A helical glutamate lay at the heart of the site on the target, a DUF5615 domain-containing protein, hydrogen-bonded by glutamine and tyrosine side chains of a nanobody (VHH). All structures here, and all verdicts on whether an edit raised, lowered or preserved binding, were computed rather than measured.

Target sequence: MRLLVDMNLSPDWIPVLEAWGWEAIHWIDVGAPNAPDTELLAHARDKDRIVLTQDLDFAQLLFAARETGPSVVILRIADEFDSAVRLHVCEMIRLAAEDLTNGALLTISASRARLRKLPI

Starting nanobody: QVQLVESGGALVQPGGSLRLSCAASGFTFTTLQASWYRQAPGKEREWVAAILYDDGSTSYEDSVKGRFTISRDDARNTVYLQMNSLKPEDTAVYYCARYTRPGLLIELYWGQGTQVTVSS

The two are predicted to dock like this:
């Protein structure tokens, strides 16, 4: 899997995701820090990357676009720096890998994740 | 509905062995992964071992590699953790967890925990 980490998540996520065997880049190394979410989504689509974010607005952007990609993972977690939370997130992403490759919105919370197939 | 019940925790001397069991009942057939976690007093809960149900592959936290073995018995709906060469540092409450997939959800279920104490 190839991920794009949104500005609302720490660059510390890059080594976390890479330890799971995934390619990851952070938006701070890609474009303007204040770029609109639509620009981030367009980049993710063009480069075939899965977006990792805490911003619920990506769900509305996916709904408005009516497209089959990019896949988006939205984190609804308490502490992105907690090691147990990071492990949980990566386990959920791995368990949803087939769906994310095929186009999905994955919303991860403390004890569950919900999948919605794209387009939504 | 999935219920997970751990058993096998005990007081043992350093260098000793224990086998923990995690019996599942009321579960769906869409188990994706079973895992063991542990939590020492005043510490974060940490991952110990996992087994994937699709291919049977196993993984271990570095400090337990070569000493602990996760396995499953599908006929009994039970997951085991064989712990050899136990150290005082292994003292913790051990929890089993299962990731299941009912439809478009991925759900994490926990057992109640079983106490392992390694002490002279």
């Amino acid at each position: 899997m190839r991920l794009l980490v949104d500005m609302n998540l720490s660059p510390d996520w890059i080594p976390v995701l890479e330890a799971w065997g995934w390619e990851a880049i952070h938006w701070i190394d890609v474009g303007a820090p204040n770029a609109p979410d639509t620009e981030l989504l367009a980049h993710a689509r063009d480069k075939d990357r899965i977006v990792l974010t805490q911003d619920l607005d990506f769900a509305q952007l996916l709904f408005a676009a009516r497209e089959t990609g990019p896949s988006v993972v939205i984190l609804r977690i308490a502490d992105e720096f907690d090691s147990a939370v990071r492990l949980h997130v990566c386990e959920m992403i791995r368990l949803a890998a087939e769906d994310l490759t095929n186009g999905a919105l994955l919303t991860i919370s403390a004890s569950r994740a919900r999948l919605r197939k794209l387009p939504i | 509905q999935v219920q997970l019940v751990e058993s096998g925790g005990a007081l043992v001397q350093p260098g000793g062995s224990l086998r923990l069991s995690c019996a599942a009942s009321g579960f769906t057939f869409t188990t994706l992964q079973a895992s063991w976690y542990r939590q020492a007093p005043g510490k974060e809960r940490e991952w110990v071992a996992a087994i994937l149900y699709d291919d049977g592959s196993t993984s271990y936290e570095d400090s337990v590699k070569g000493r602990f073995t996760i396995s499953r018995d599908d006929a009994r709906n039970t997951v085991y953790l064989q712990m050899n060469s136990l150290k005082p540092e292994d003292t913790a409450v051990y929890y089993c967890a299962r990731y299941t997939r009912p439809g478009l959800l991925i759900e994490l279920y926990w057992g109640q925990g079983t106490q392992v104490t390694v002490s002279s």

Numbering is sequential along each chain and follows no antibody scheme. The glutamate, Glu91, was met by the binder's Gln33, Tyr37 and Tyr99. One turn along the helix, target Leu95 lay against binder Leu32, Tyr99 and Ile106. Nearby, CDR3 ran beside a target strand, with Leu104, Ile106 and Leu108 making backbone hydrogen bonds to target Leu115, Ala113 and Ser111, respectively. Each mutant was made from the best design so far, called the current lead, and compared with it.

## Mutant 1: L104F

Set against the current lead, L104F was about equivalent in predicted binding. The phenylalanine kept this CDR3 position's backbone hydrogen bond to target Leu115 but lost the packing against it, which the binder's Ile106 took up. A main-chain bond can survive a change of side chain, which may explain the tolerance. The edit was not kept.

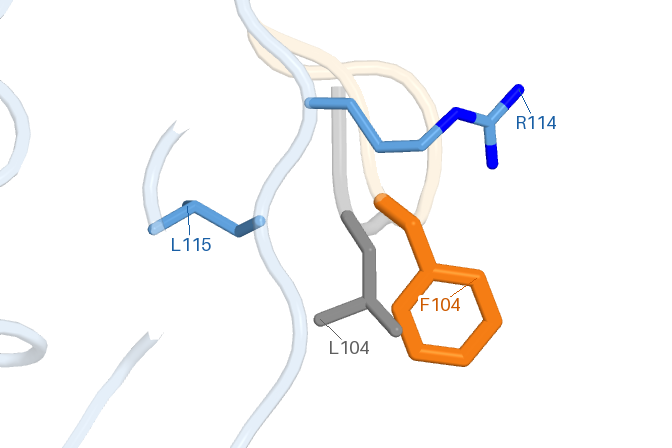
L104F beside target Arg114 and Leu115, with the old side chain in gray, the new one in orange and target residues in blue. Throughout, dashed lines are the polar contacts of just the one model drawn; some don't hold up in repeat predictions, and the text doesn't count them.

## Mutant 2: L32W

The L32W edit was a predicted regression from the current lead. Leu32, in CDR1, had rested against target Leu95, whereas the tryptophan mutant could not be placed on the target with confidence. Two leucines make a compact aliphatic contact, and the broad, rigid indole probably fitted that space poorly. Leucine stayed.

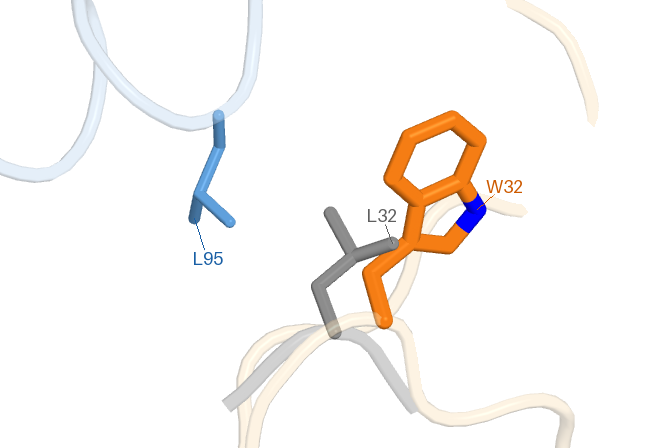
L32W beside target Leu95.

## Mutant 3: F29S

Judged against the current lead, F29S conferred improved binding in the prediction. Neither the phenylalanine nor the small, polar serine made steady contact with the target from this CDR1 position, so the contacts did not explain the gain. The mutant became the current lead.

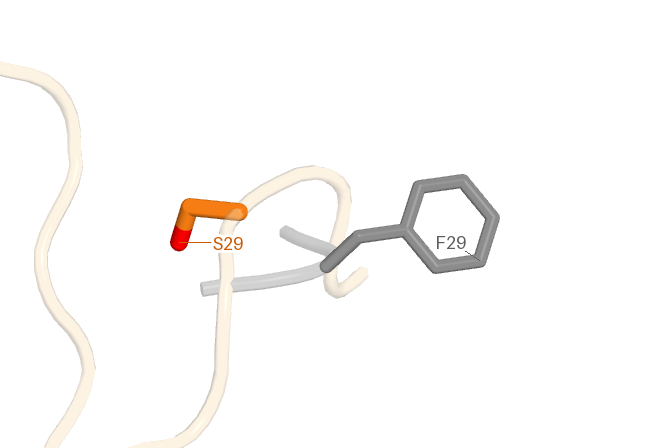
F29S, with the old binder laid onto the new pose and no target residue close enough to be drawn.

## Mutant 4: L52N and T100V

All told, the mutant carrying L52N and T100V was predicted to bind more strongly than the current lead. In CDR2, Leu52 had leaned against target Arg94, and asparagine hydrogen-bonded to it instead, an amide oxygen being a natural partner for a guanidinium group. CDR3 position 100 had no steady target contact before or after. Elsewhere, binder Gln33 lost its hydrogen bond to Arg94, and binder Tyr99 gained packing against target His88. Both edits were carried forward, and neither could be credited alone.

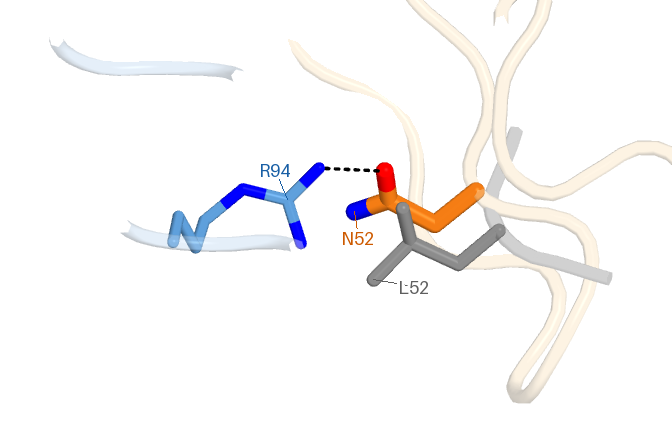
L52N beside target Arg94.

## Mutant 5: E107S

In terms of modelled binding, E107S made the binder superior to the current lead. Glu107 in CDR3 had formed a salt bridge with target Arg112, while serine only grazed that arginine and its neighbor Ser111. The contacts alone did not account for the gain. One possibility is that the ion pair returned less than it cost to desolvate and immobilize the glutamate. The edit was kept.

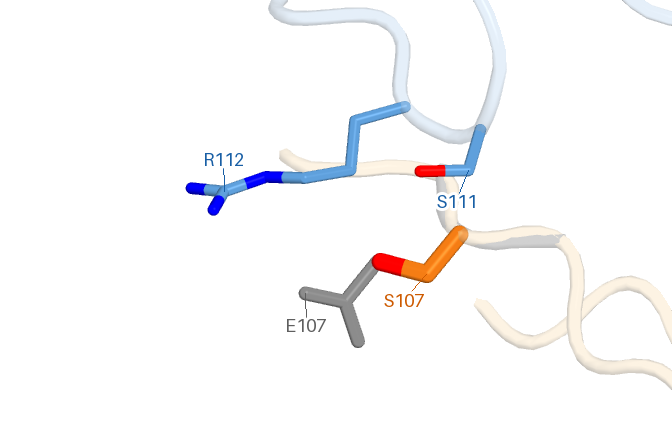
E107S beside target Ser111 and Arg112.

## Mutant 6: L108Y

The computed affinity of the L108Y mutant declined steeply relative to the current lead. Leu108 in CDR3 had nestled against target His88 and Ser111 while sharing a backbone hydrogen bond with the serine. With tyrosine, no reliable arrangement of the complex emerged. This junction of helix and loop seemed to suit the shape of leucine better than a long phenolic side chain, and the edit was dropped.

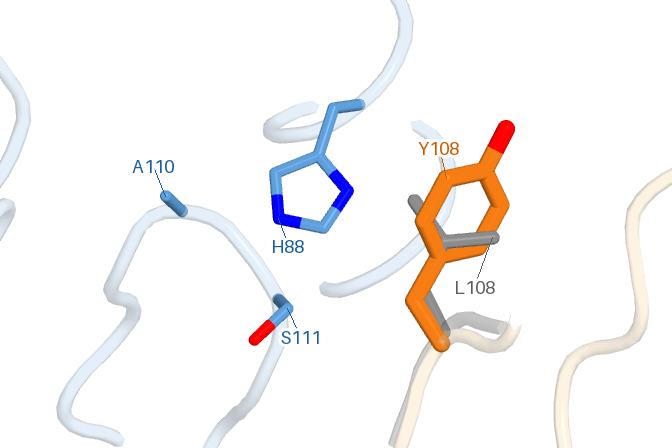
L108Y laid onto the earlier design's pose, beside target His88, Ala110 and Ser111.

## Mutant 7: L32P and L108F

Compared with the current lead, L32P with L108F gave far weaker predicted binding. Binder Leu32 had touched target Leu95, and Leu108 target His88 and Ser111, but the double mutant's position was uncertain. Proline restricts the backbone, and phenylalanine substitutes a flat ring for a branched chain. Either or both could have done the damage, and neither was kept.

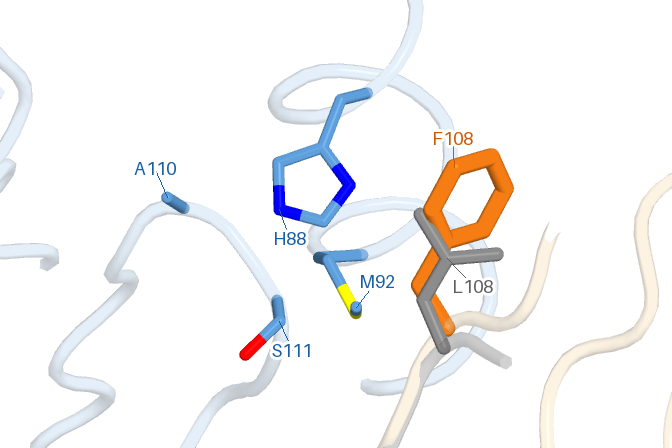
L108F beside target His88, Met92, Ala110 and Ser111.

## Mutant 8: Y99A and I106L

Together, Y99A and I106L were a large predicted regression from the current lead. In that design, Tyr99 of CDR3 hydrogen-bonded to target His88 and lay across His88, Glu91, Met92 and Leu95. Alanine reached only Leu95. Leu106 preserved the isoleucine's packing with target Met92 and Leu95 and its backbone bond to Ala113, and added packing against Ala113.

The surrounding interface also shifted. Binder Leu32 left Leu95, while binder Gln33 moved against it and switched its hydrogen bond from target Glu91 to Arg94. Binder Tyr37 regained a bond to Glu91, and binder Glu44 no longer sat near the like charge of target Asp82. Loss of the ring spanning the helix was a plausible cause of the decline, although the edits were not separated. Both were discarded.

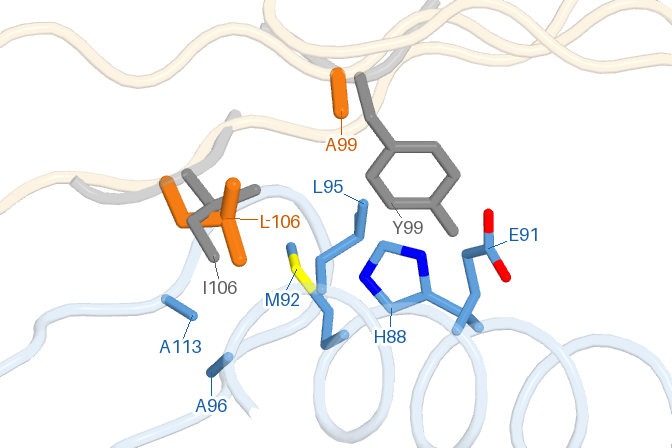
Y99A and I106L among target His88, Glu91, Met92, Leu95, Ala96 and Ala113.

## Mutant 9: L32F

Judged against the current lead, L32F conferred greatly diminished binding in the model. The contact between binder Leu32 and target Leu95 gave way to a complex with no trustworthy geometry. As with tryptophan, hydrophobic character apparently could not make up for a different size and shape. Leucine was retained.

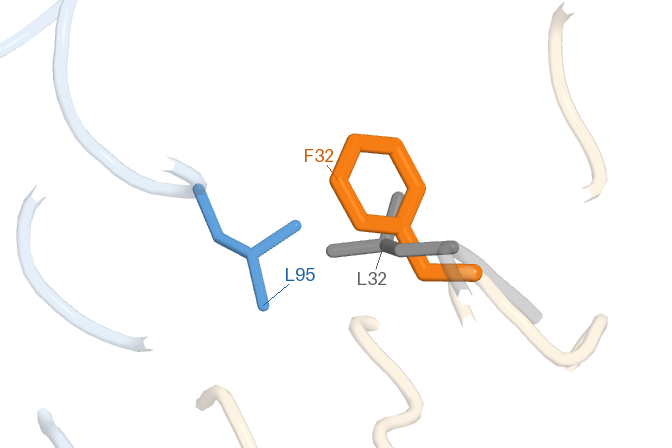
L32F beside target Leu95.

## Mutant 10: I106V

Overall, the I106V mutant was expected to bind far more weakly than the current lead. Ile106 in CDR3 had joined the two parts of the site, its side chain against target Met92 and Leu95 on the helix and its backbone bonded to Ala113 on the strand. The valine mutant found no well-defined placement. Valine is only one carbon smaller, which suggested that reach toward the helix mattered. The edit was rejected.

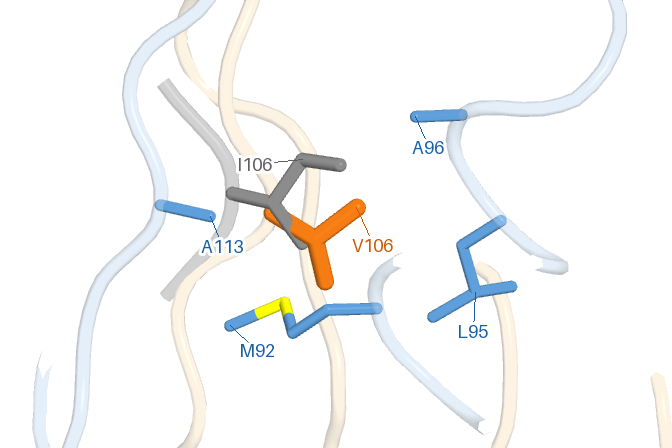
I106V laid onto the earlier design's pose, beside target Met92, Leu95, Ala96 and Ala113.

## Mutant 11: L104N

In terms of predicted binding, L104N left the binder roughly on par with the current lead. Asparagine maintained both the backbone hydrogen bond and the packing with target Leu115. Since aliphatic, aromatic and polar residues had all fared similarly, this position probably contributed mainly through its backbone. The current lead kept Leu104.

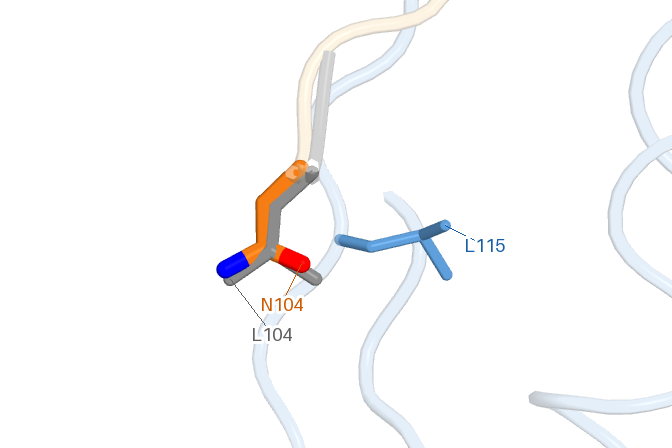
L104N beside target Leu115.

## Mutant 12: L108E

In silico, the affinity of the L108E mutant fell far below that of the current lead. Where leucine had fitted against target His88 and Ser111, glutamate yielded no dependable model of the complex. A carboxylate is costly to withdraw from water, and the result, like that for tyrosine, pointed to a preference for a compact nonpolar group. The edit was not kept.

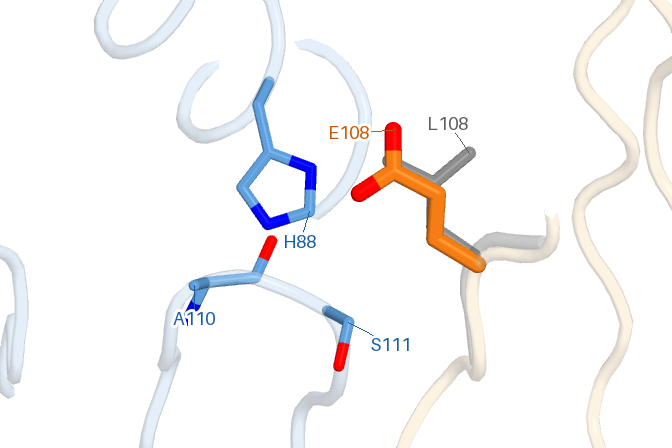
L108E laid onto the earlier design's pose, beside target His88, Ala110 and Ser111.

## Mutant 13: Y99F and L108D

Against the current lead, the pairing of Y99F and L108D was much weaker in computed binding. The new contacts could not be assigned with confidence. Phenylalanine lacks the hydroxyl with which binder Tyr99 could bond to target His88, and aspartate brought a charge where Leu108 had met target His88 and Ser111. The L108E result made the aspartate a reasonable suspect, but the effect of Y99F alone remained unknown. Both edits were dropped.

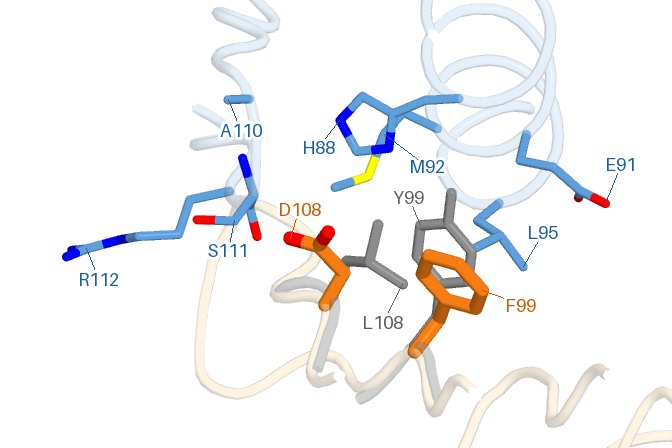
Y99F and L108D laid onto the earlier design's pose, among target His88, Glu91, Met92, Leu95, Ala110, Ser111 and Arg112.

## Mutant 14: L32Y

The L32Y edit marked a severe regression from the current lead in predicted binding. Tyrosine still lay against target Leu95, as leucine had, so that contact did not explain the loss. Every aromatic residue tried here had fared worse, suggesting that a ring could touch the helix without fitting it well. Leu32 remained.

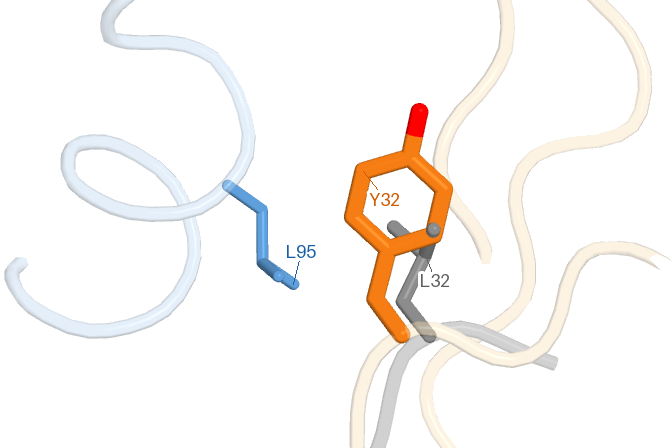
L32Y beside target Leu95.

## Mutant 15: S107R

Judged against the current lead, S107R was predicted to confer much poorer binding. Binder Ser107 had only brushed target Ser111 and Arg112, and the arginine mutant settled into no convincing orientation. Repulsion from Arg112 may have contributed. Because serine had also outperformed the oppositely charged glutamate, however, a preference for a small, neutral residue better fitted the whole series. Serine stayed.

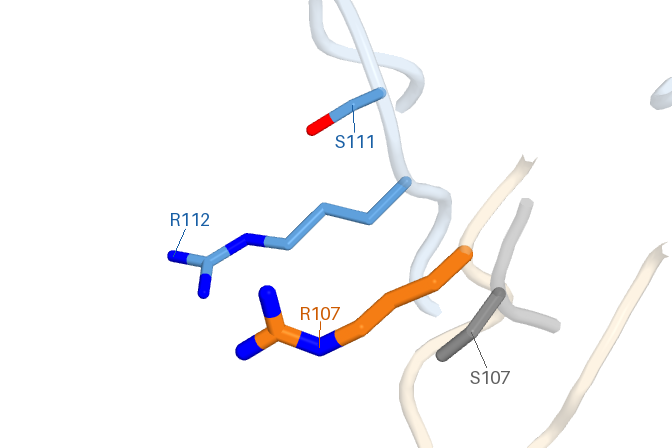
S107R beside target Ser111 and Arg112.

## Mutant 16: P102S

All told, the P102S mutant was modelled as binding more strongly than the current lead. Neither residue made lasting contact with the target from this CDR3 position, leaving the gain without a direct explanation. Removing the proline ring might have let the loop approach the target strand with less strain. The edit was kept.

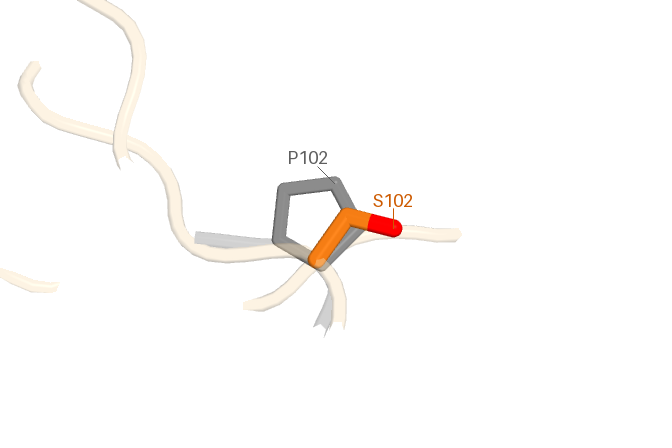
P102S, with no target residue close enough to be drawn.

## The resulting design

The best design overall carried F29S, L52N, T100V, P102S and E107S, and its predicted binding was far better than that of the starting nanobody. Its interface was modelled with confidence.

Final nanobody: QVQLVESGGALVQPGGSLRLSCAASGFTSTTLQASWYRQAPGKEREWVAAINYDDGSTSYEDSVKGRFTISRDDARNTVYLQMNSLKPEDTAVYYCARYVRSGLLISLYWGQGTQVTVSS

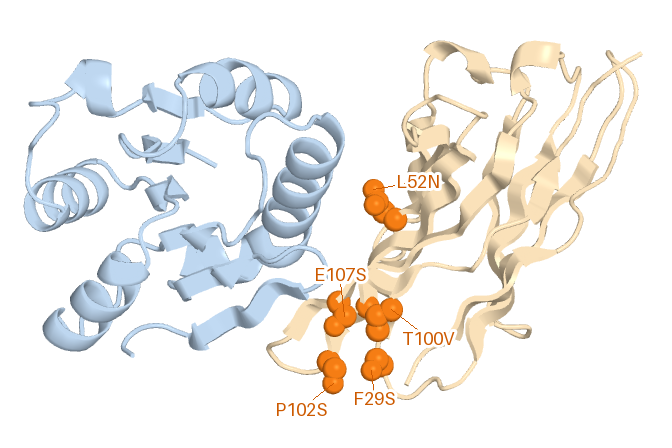
The whole final complex, with the target in pale blue, the binder in pale orange and the side chains that differ from the start as orange spheres.

## What the target asked of a binder

The predictions favored a binder that covered the target helix with closely fitted side chains while pairing its CDR3 backbone with target Ser111, Ala113 and Leu115. The core comprised binder Leu32 against target Leu95, Ile106 against Met92 and Leu95, and Leu108 against His88 and Ser111. Binder Tyr99 spanned the helix and probably belonged to this core, though it was never edited alone. Around it, untested contacts persisted: binder Gln33 with target Glu91, framework Tyr37 and Trp47 with target Leu87, binder Leu105 with target Arg114, and a salt bridge from binder Arg101 to target Asp99.

At the binder's margins, the predictions favored a small, neutral residue at 107, serines at the noncontacting positions 29 and 102, and an asparagine at 52 facing target Arg94, tested only alongside Val100. Position 104 accepted varied side chains with its backbone bond intact. The changes to avoid were aromatic rings at 32, shortening to valine at 106, arginine at 107, and aromatic or acidic replacements at 108.